# Side-chain swaps in a nanobody against a phosphotyrosine phosphatase domain protein

The surface covered by the nanobody consisted mostly of loops, with a few helical residues, and mixed aromatic and aliphatic side chains with charged ones. It belonged to a phosphotyrosine protein phosphatase I domain-containing protein from Eubacteriales.

Target sequence: MGPGLVRGKGVSMVLFVDINDICRAPLAAALYQRACGKPAYSAGVYADEGAALCKAVCPPLIGAHRSRQLSAAMLEKADDVWCVTAAIARHLAEEHPQQAHKIHAMADIEDPFGMGNEAYARCADEIRAQVEELP

Starting nanobody: QLQLVETGGGLVKPGGSLRLSCVVSGFRIEFRWMAWVRQAPGKELEWVSSILSFEGQIYYEDSVKGRFTISTDNAKNTLYLQMSSLKPEDTAVYYCAREAPGTAEYDYWGQGTQVTVSS

Here is the predicted structure of the unmutated complex.
């Protein structure tokens, strides 16, 4: 097989990670894909596999989503991994030292669970602001 | 399976202190919102405090702020409520509960522990 191709234009795959993959990370992936036109996915470090989005996360941006438990294979395939808090990023880097170089933390995005519609709106606004600044 | 077991309730005079414990098995408490909820005789359930210890988020109902402290010992998978400056109005059965992710519902409860504050 011939030599590898060097591309003038590449498409990266970005993985967003939270705890459950039902609110912060899936919203971040959807907003990132909308803002940048790049593929983005989400997973949780302690997710119940196959759960639906939490009710307060309005679905038009995300569509049909089922939560995913993060796996080593997902980390290997991703070009960059963005964790919604520093605690998650540290946890992943300790559990997966071979992938630590591509594991990054966003500025901490608090889990809005139980805090009412205004908290979910603030969470969404914070996520939007941060993902629009990512490379 | 999943179990939550509260202990530490009792009879105490106004101004006194108690520490409630909730020993959990079947899941790691640091990754779930855990709550204390109380029910006074003849009253509705009242949320007291919640914690997501993995990410350091802690919240209190206004009437207990400054008097109650929620915490965990994740190595023991145990949730605590340190109560001080207790008032007769704090008399209730206290439950520890796990919040079901994304639903604003509690899917697992302990049996409850009675706290009675009286002269």

All structures were computed, and every outcome is a prediction drawn from a modelled interface rather than a measurement. Residues are numbered sequentially along each chain, not by an antibody scheme. Each step made one swap in the template, meaning the best design so far, and was compared with it.

## Step 1: p.Arg28Val

Due to p.Arg28Val, the predicted interaction was severely undermined. In CDR1, Arg28 had rested against target Tyr46 and made a backbone hydrogen bond to it. Valine may be too short to cover that ring, although the variant could not be placed reliably.

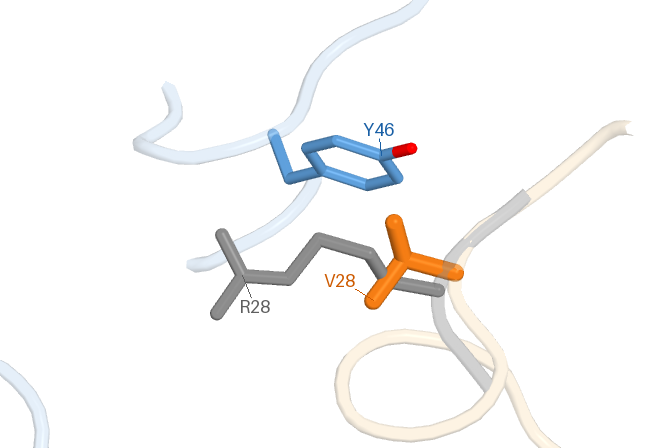
The p.Arg28Val swap beside target Tyr46, with the old side chain gray, the new one orange and the target blue. Dashes in these pictures mark polar contacts in a single prediction; the text follows the consensus of the predictions, so the two can differ.

## Step 2: p.Glu55Pro

After p.Glu55Pro, the predicted affinity was far lower. Glu55 in CDR2 had formed a salt bridge with target Arg24, hydrogen-bonded to target Thr85 and touched target Ile19, despite the nearby like charge of target Asp111. Proline, which gave no dependable pose, lacks the carboxylate and could also distort the loop.

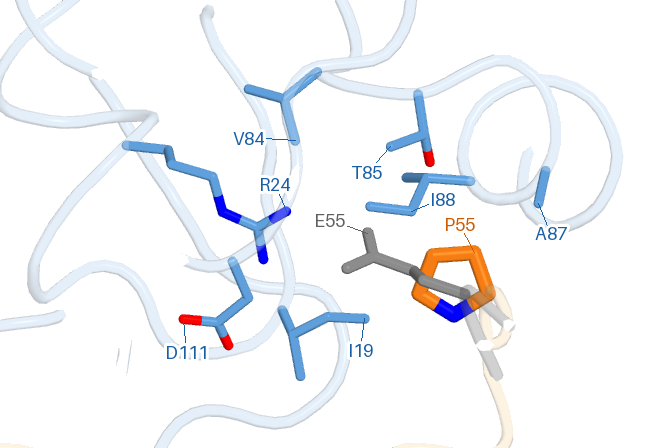
The p.Glu55Pro swap near target Ile19, Arg24, Thr85 and Asp111.

## Step 3: p.Phe31Leu

With p.Phe31Leu in place, the target was predicted to be engaged far worse than by the template. The CDR1 ring had lain against target Ile19, Val45 and Tyr46. Leucine's contacts were uncertain, but the loss suggested that hydrophobicity could not replace a broad aromatic face.

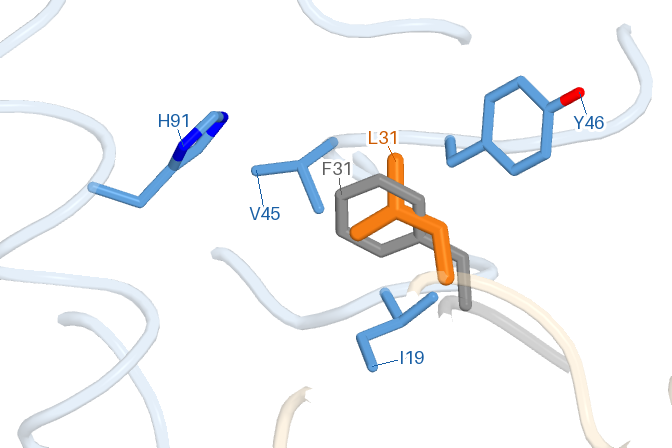
The p.Phe31Leu swap among target Ile19, Val45, Tyr46 and His91.

## Step 4: p.Ala100Tyr

Swapping in p.Ala100Tyr left the nanobody a weaker predicted binder. Ala100 in CDR3 had only grazed target Phe113. No reliable arrangement emerged with tyrosine, whose bulk may have disturbed the loop.

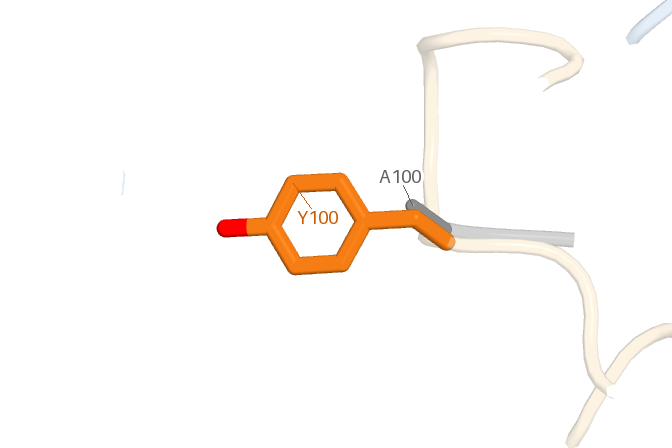
The p.Ala100Tyr swap, with no target residue close enough to be drawn.

## Step 5: p.Arg28Phe

Due to p.Arg28Phe, the modelled interaction was greatly weakened, and the binding geometry became uncertain. An aromatic ring thus failed, as valine had, to replace arginine against target Tyr46. The position probably benefited from arginine's flexible reach or charge rather than bulk alone.

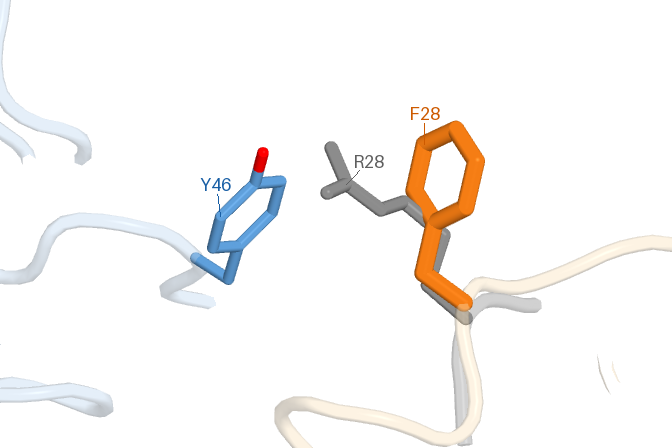
The p.Arg28Phe swap beside target Tyr46.

## Step 6: p.Glu99Ser

After p.Glu99Ser, the computed affinity was about the same, and the template was retained. Both side chains at this CDR3 position touched target Phe113, suggesting that the acid offered little net benefit.

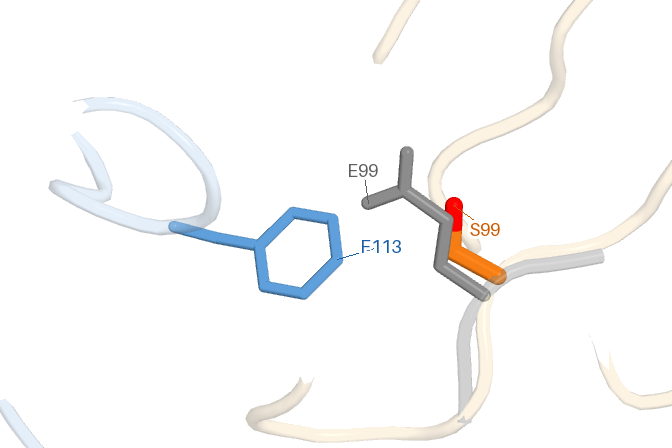
The p.Glu99Ser swap beside target Phe113.

## Step 7: p.Glu55Asp

With p.Glu55Asp in place, predicted engagement fell far below the template's. Aspartate keeps the charge but is one methylene shorter. It may have been unable to reach both Arg24 and Thr85 of the target, though no trustworthy pose was available to confirm this.

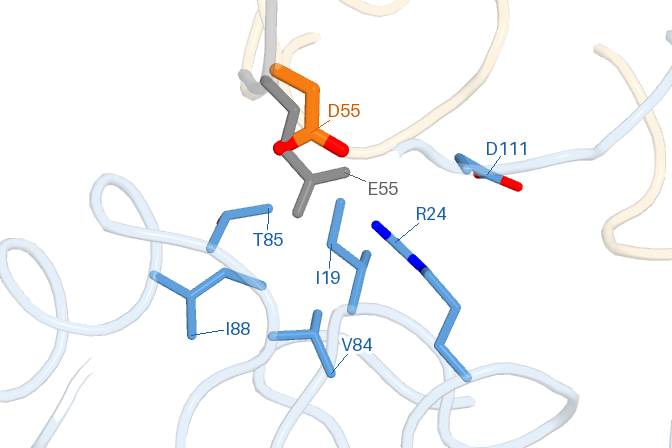
The p.Glu55Asp swap near target Arg24, Thr85 and Asp111.

## Step 8: p.Pro101Ile

Swapping in p.Pro101Ile gave a weaker predicted binder. Pro101 in CDR3 had merely brushed target Asn20, Ile22 and Asp48, and isoleucine's contacts were unresolved. Such light contact explained little, so proline may instead have helped shape the loop.

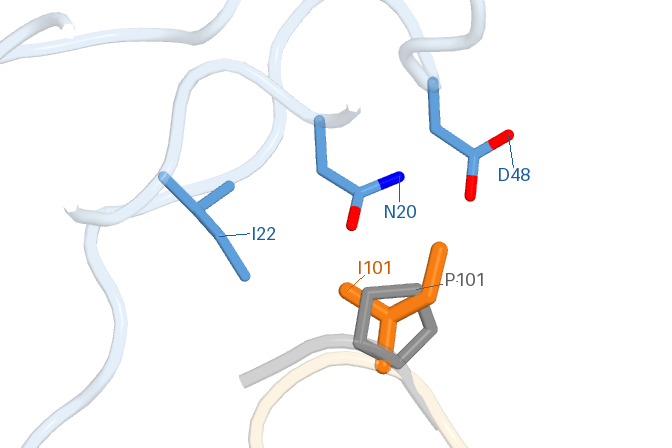
The p.Pro101Ile swap near target Asn20, Ile22 and Asp48.

## Step 9: p.Arg32His

Due to p.Arg32His, the computed interaction was badly undermined. Arg32 in CDR1 had paired with target Asp48, hydrogen-bonded to target Asn20 and the backbone of target Tyr46, and leaned on that tyrosine. Histidine, shorter and mostly neutral, probably could not sustain this network, and the variant had no secure placement.

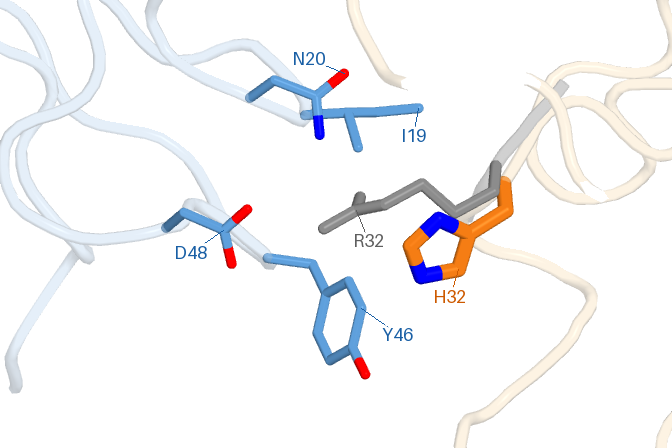
The p.Arg32His swap among target Asn20, Tyr46 and Asp48.

## Step 10: p.Glu55Thr

After p.Glu55Thr, the expected affinity was much lower, with no reliable pose. Threonine can form hydrogen bonds but cannot make a salt bridge to target Arg24. Together with proline and aspartate, it implied that both charge and length mattered here.

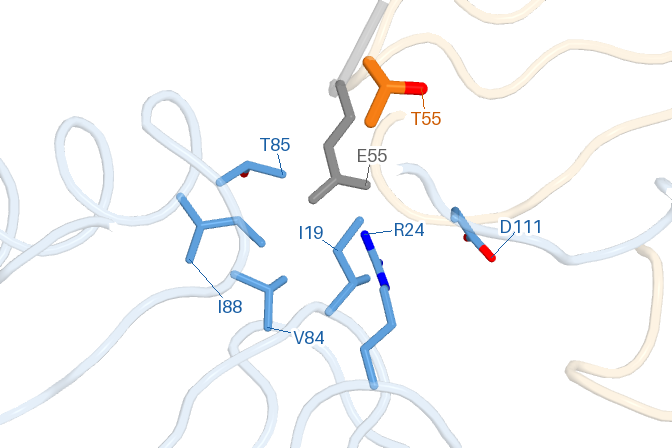
The p.Glu55Thr swap near target Ile19, Arg24 and Thr85.

## Step 11: p.Glu99Arg

With p.Glu99Arg in place, the target was predicted to be engaged better, and the variant became the template. Arginine touched target Phe113 as glutamate had, while binder Trp33 lost its packing against target Asp111 and binder Tyr59 its hydrogen bond to target Glu110. These contacts did not explain the gain, though a positive charge may have suited that acidic target loop.

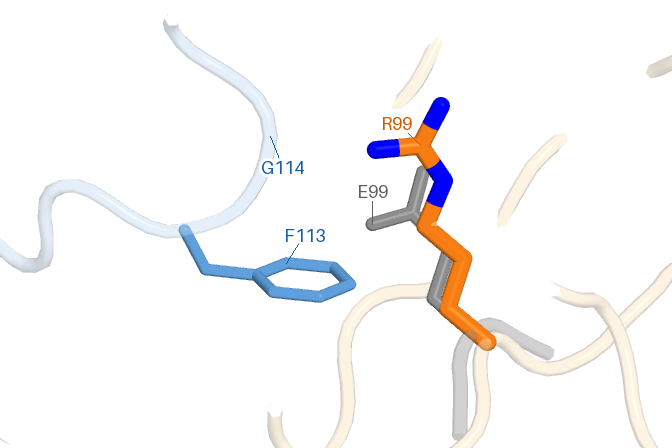
The p.Glu99Arg swap beside target Phe113 and Gly114.

## Step 12: p.Phe54Leu

Swapping in p.Phe54Leu made the nanobody a stronger predicted binder, and the swap was carried forward. In CDR2, leucine kept the ring's contacts with target Ile19 and His91 but gave up those with target Ala87 and Ile88. Elsewhere, binder Phe31 reached target His91, binder Glu55 met target Ile88, and binder Arg99 gained a hydrogen bond to the backbone of target Phe113. The smaller side chain may have let the nanobody settle more closely against the helix.

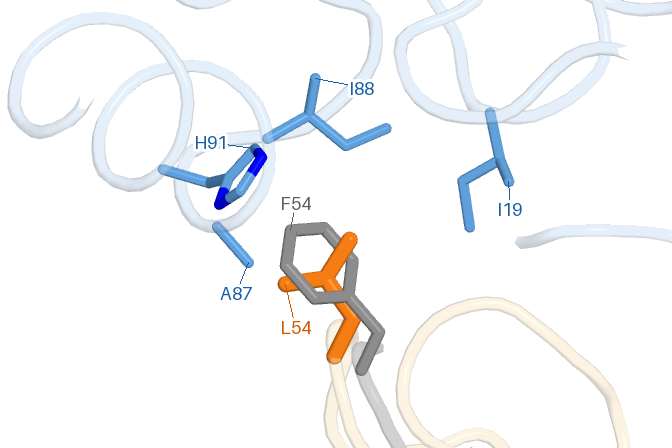
The p.Phe54Leu swap among target Ile19, Ala87, Ile88 and His91.

## Step 13: p.Phe31Ile

Due to p.Phe31Ile, the predicted interaction was sharply weakened. The template's ring contacted target Ile19, Val45, Tyr46 and His91, whereas the variant could not be positioned with confidence. As with leucine, a branched aliphatic side chain seemed a poor match for this partly aromatic patch.

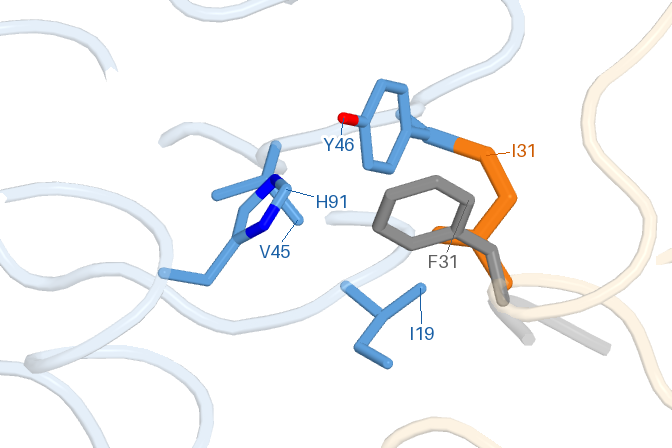
The p.Phe31Ile swap among target Ile19, Val45, Tyr46 and His91.

## Step 14: p.Leu52Asp

After p.Leu52Asp, the modelled affinity was far lower. Leu52 in CDR2 had sat against target Ile19 and Asp111. The new geometry was uncertain, but a carboxylate there would probably sacrifice hydrophobic contact and repel the target's aspartate.

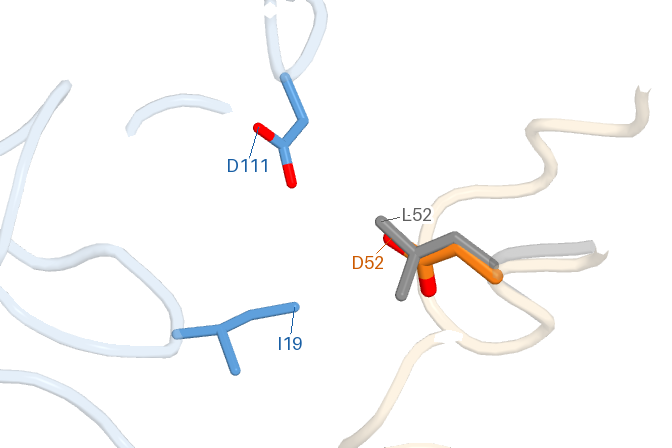
The p.Leu52Asp swap beside target Ile19 and Asp111.

## Step 15: p.Phe31Tyr

With p.Phe31Tyr in place, predicted engagement was worse than the template's. Tyrosine preserved the contacts with target Ile19, Val45, Tyr46 and His91 and added a hydrogen bond to that histidine. The retained ring may explain why the loss was milder than with aliphatic residues, while the new bond perhaps failed to repay the cost of stripping water from the hydroxyl.

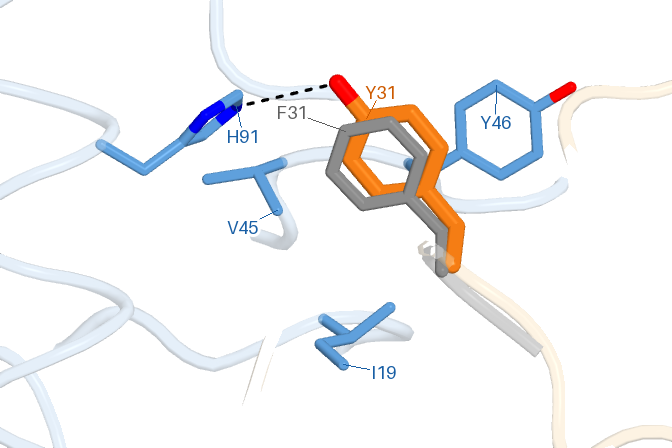
The p.Phe31Tyr swap among target Ile19, Val45, Tyr46 and His91.

## Step 16: p.Ala104Ser

Swapping in p.Ala104Ser produced a stronger predicted binder, which became the template. Alanine and serine alike only skimmed target Gly114, so the contacts did not account for the improvement. An effect of the hydroxyl on CDR3 conformation was possible.

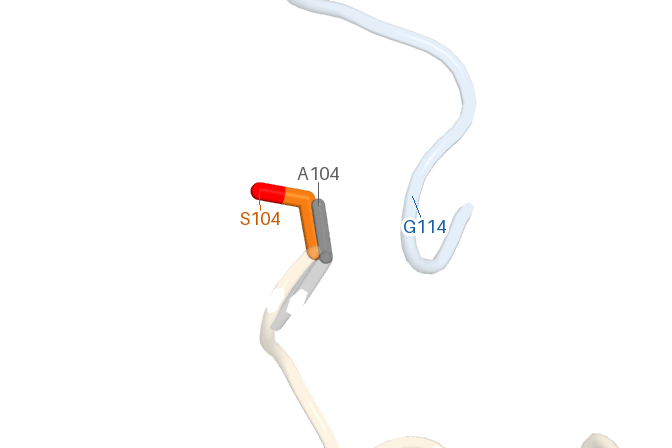
The p.Ala104Ser swap near target Gly114.

## Step 17: p.Arg99Ser

Due to p.Arg99Ser, the computed interaction was heavily undermined, and arginine was retained. Arg99 had hydrogen-bonded to the backbone of target Phe113 and rested on target Gly114, whereas serine only touched the phenylalanine. Binder Glu55 gained packing against target Thr85, but binder Arg32 lost its bond to target Asn20 and binder Leu54 its contact with target His91. Since serine had earlier matched glutamate, the advantage probably came from arginine's own reach and charge rather than from removing the acid.

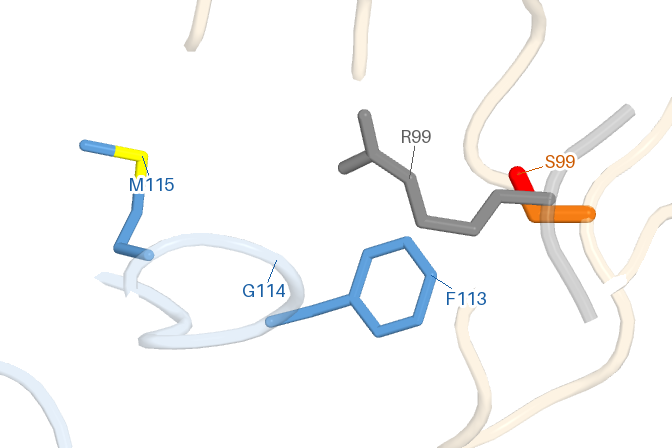
The p.Arg99Ser swap near target Phe113, Gly114 and Met115.

## The design with p.Phe54Leu, p.Glu99Arg and p.Ala104Ser

The best design combined these three swaps and was predicted to bind far better than the start, with moderate confidence in its modelled interface.

Final nanobody: QLQLVETGGGLVKPGGSLRLSCVVSGFRIEFRWMAWVRQAPGKELEWVSSILSLEGQIYYEDSVKGRFTISTDNAKNTLYLQMSSLKPEDTAVYYCARRAPGTSEYDYWGQGTQVTVSS

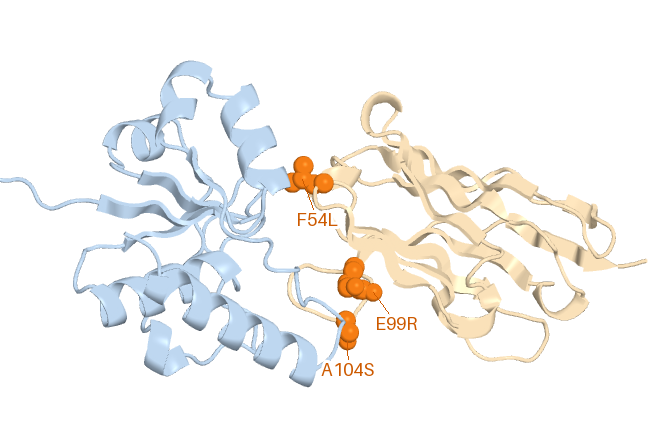
The final complex, with the target pale blue, the nanobody pale orange and side chains that differ from the start as orange spheres.

## What this target wants from a binder

In CDR1, the predictions favored Arg28 against target Tyr46, phenylalanine at 31 against target Val45, Tyr46 and His91, and Arg32 reaching target Asn20 and Asp48. In CDR2, they favored leucines at 52 and 54 around target Ile19, and a glutamate at 55 long enough to join target Arg24 and Thr85. In CDR3, they favored arginine at 99 beside the backbone of target Phe113 and, for unclear reasons, serine at 104. Binder Trp33, Gln57 and Tyr59 also covered the target loop from Glu110 to Met115 but were never varied.

The predictions disfavored shortening or neutralizing the charged side chains of the final nanobody at 28, 32, 55 and 99, replacing or hydroxylating the ring at 31, and placing an acid at 52. They also went against the bulkier options tried at 54, 100 and 101.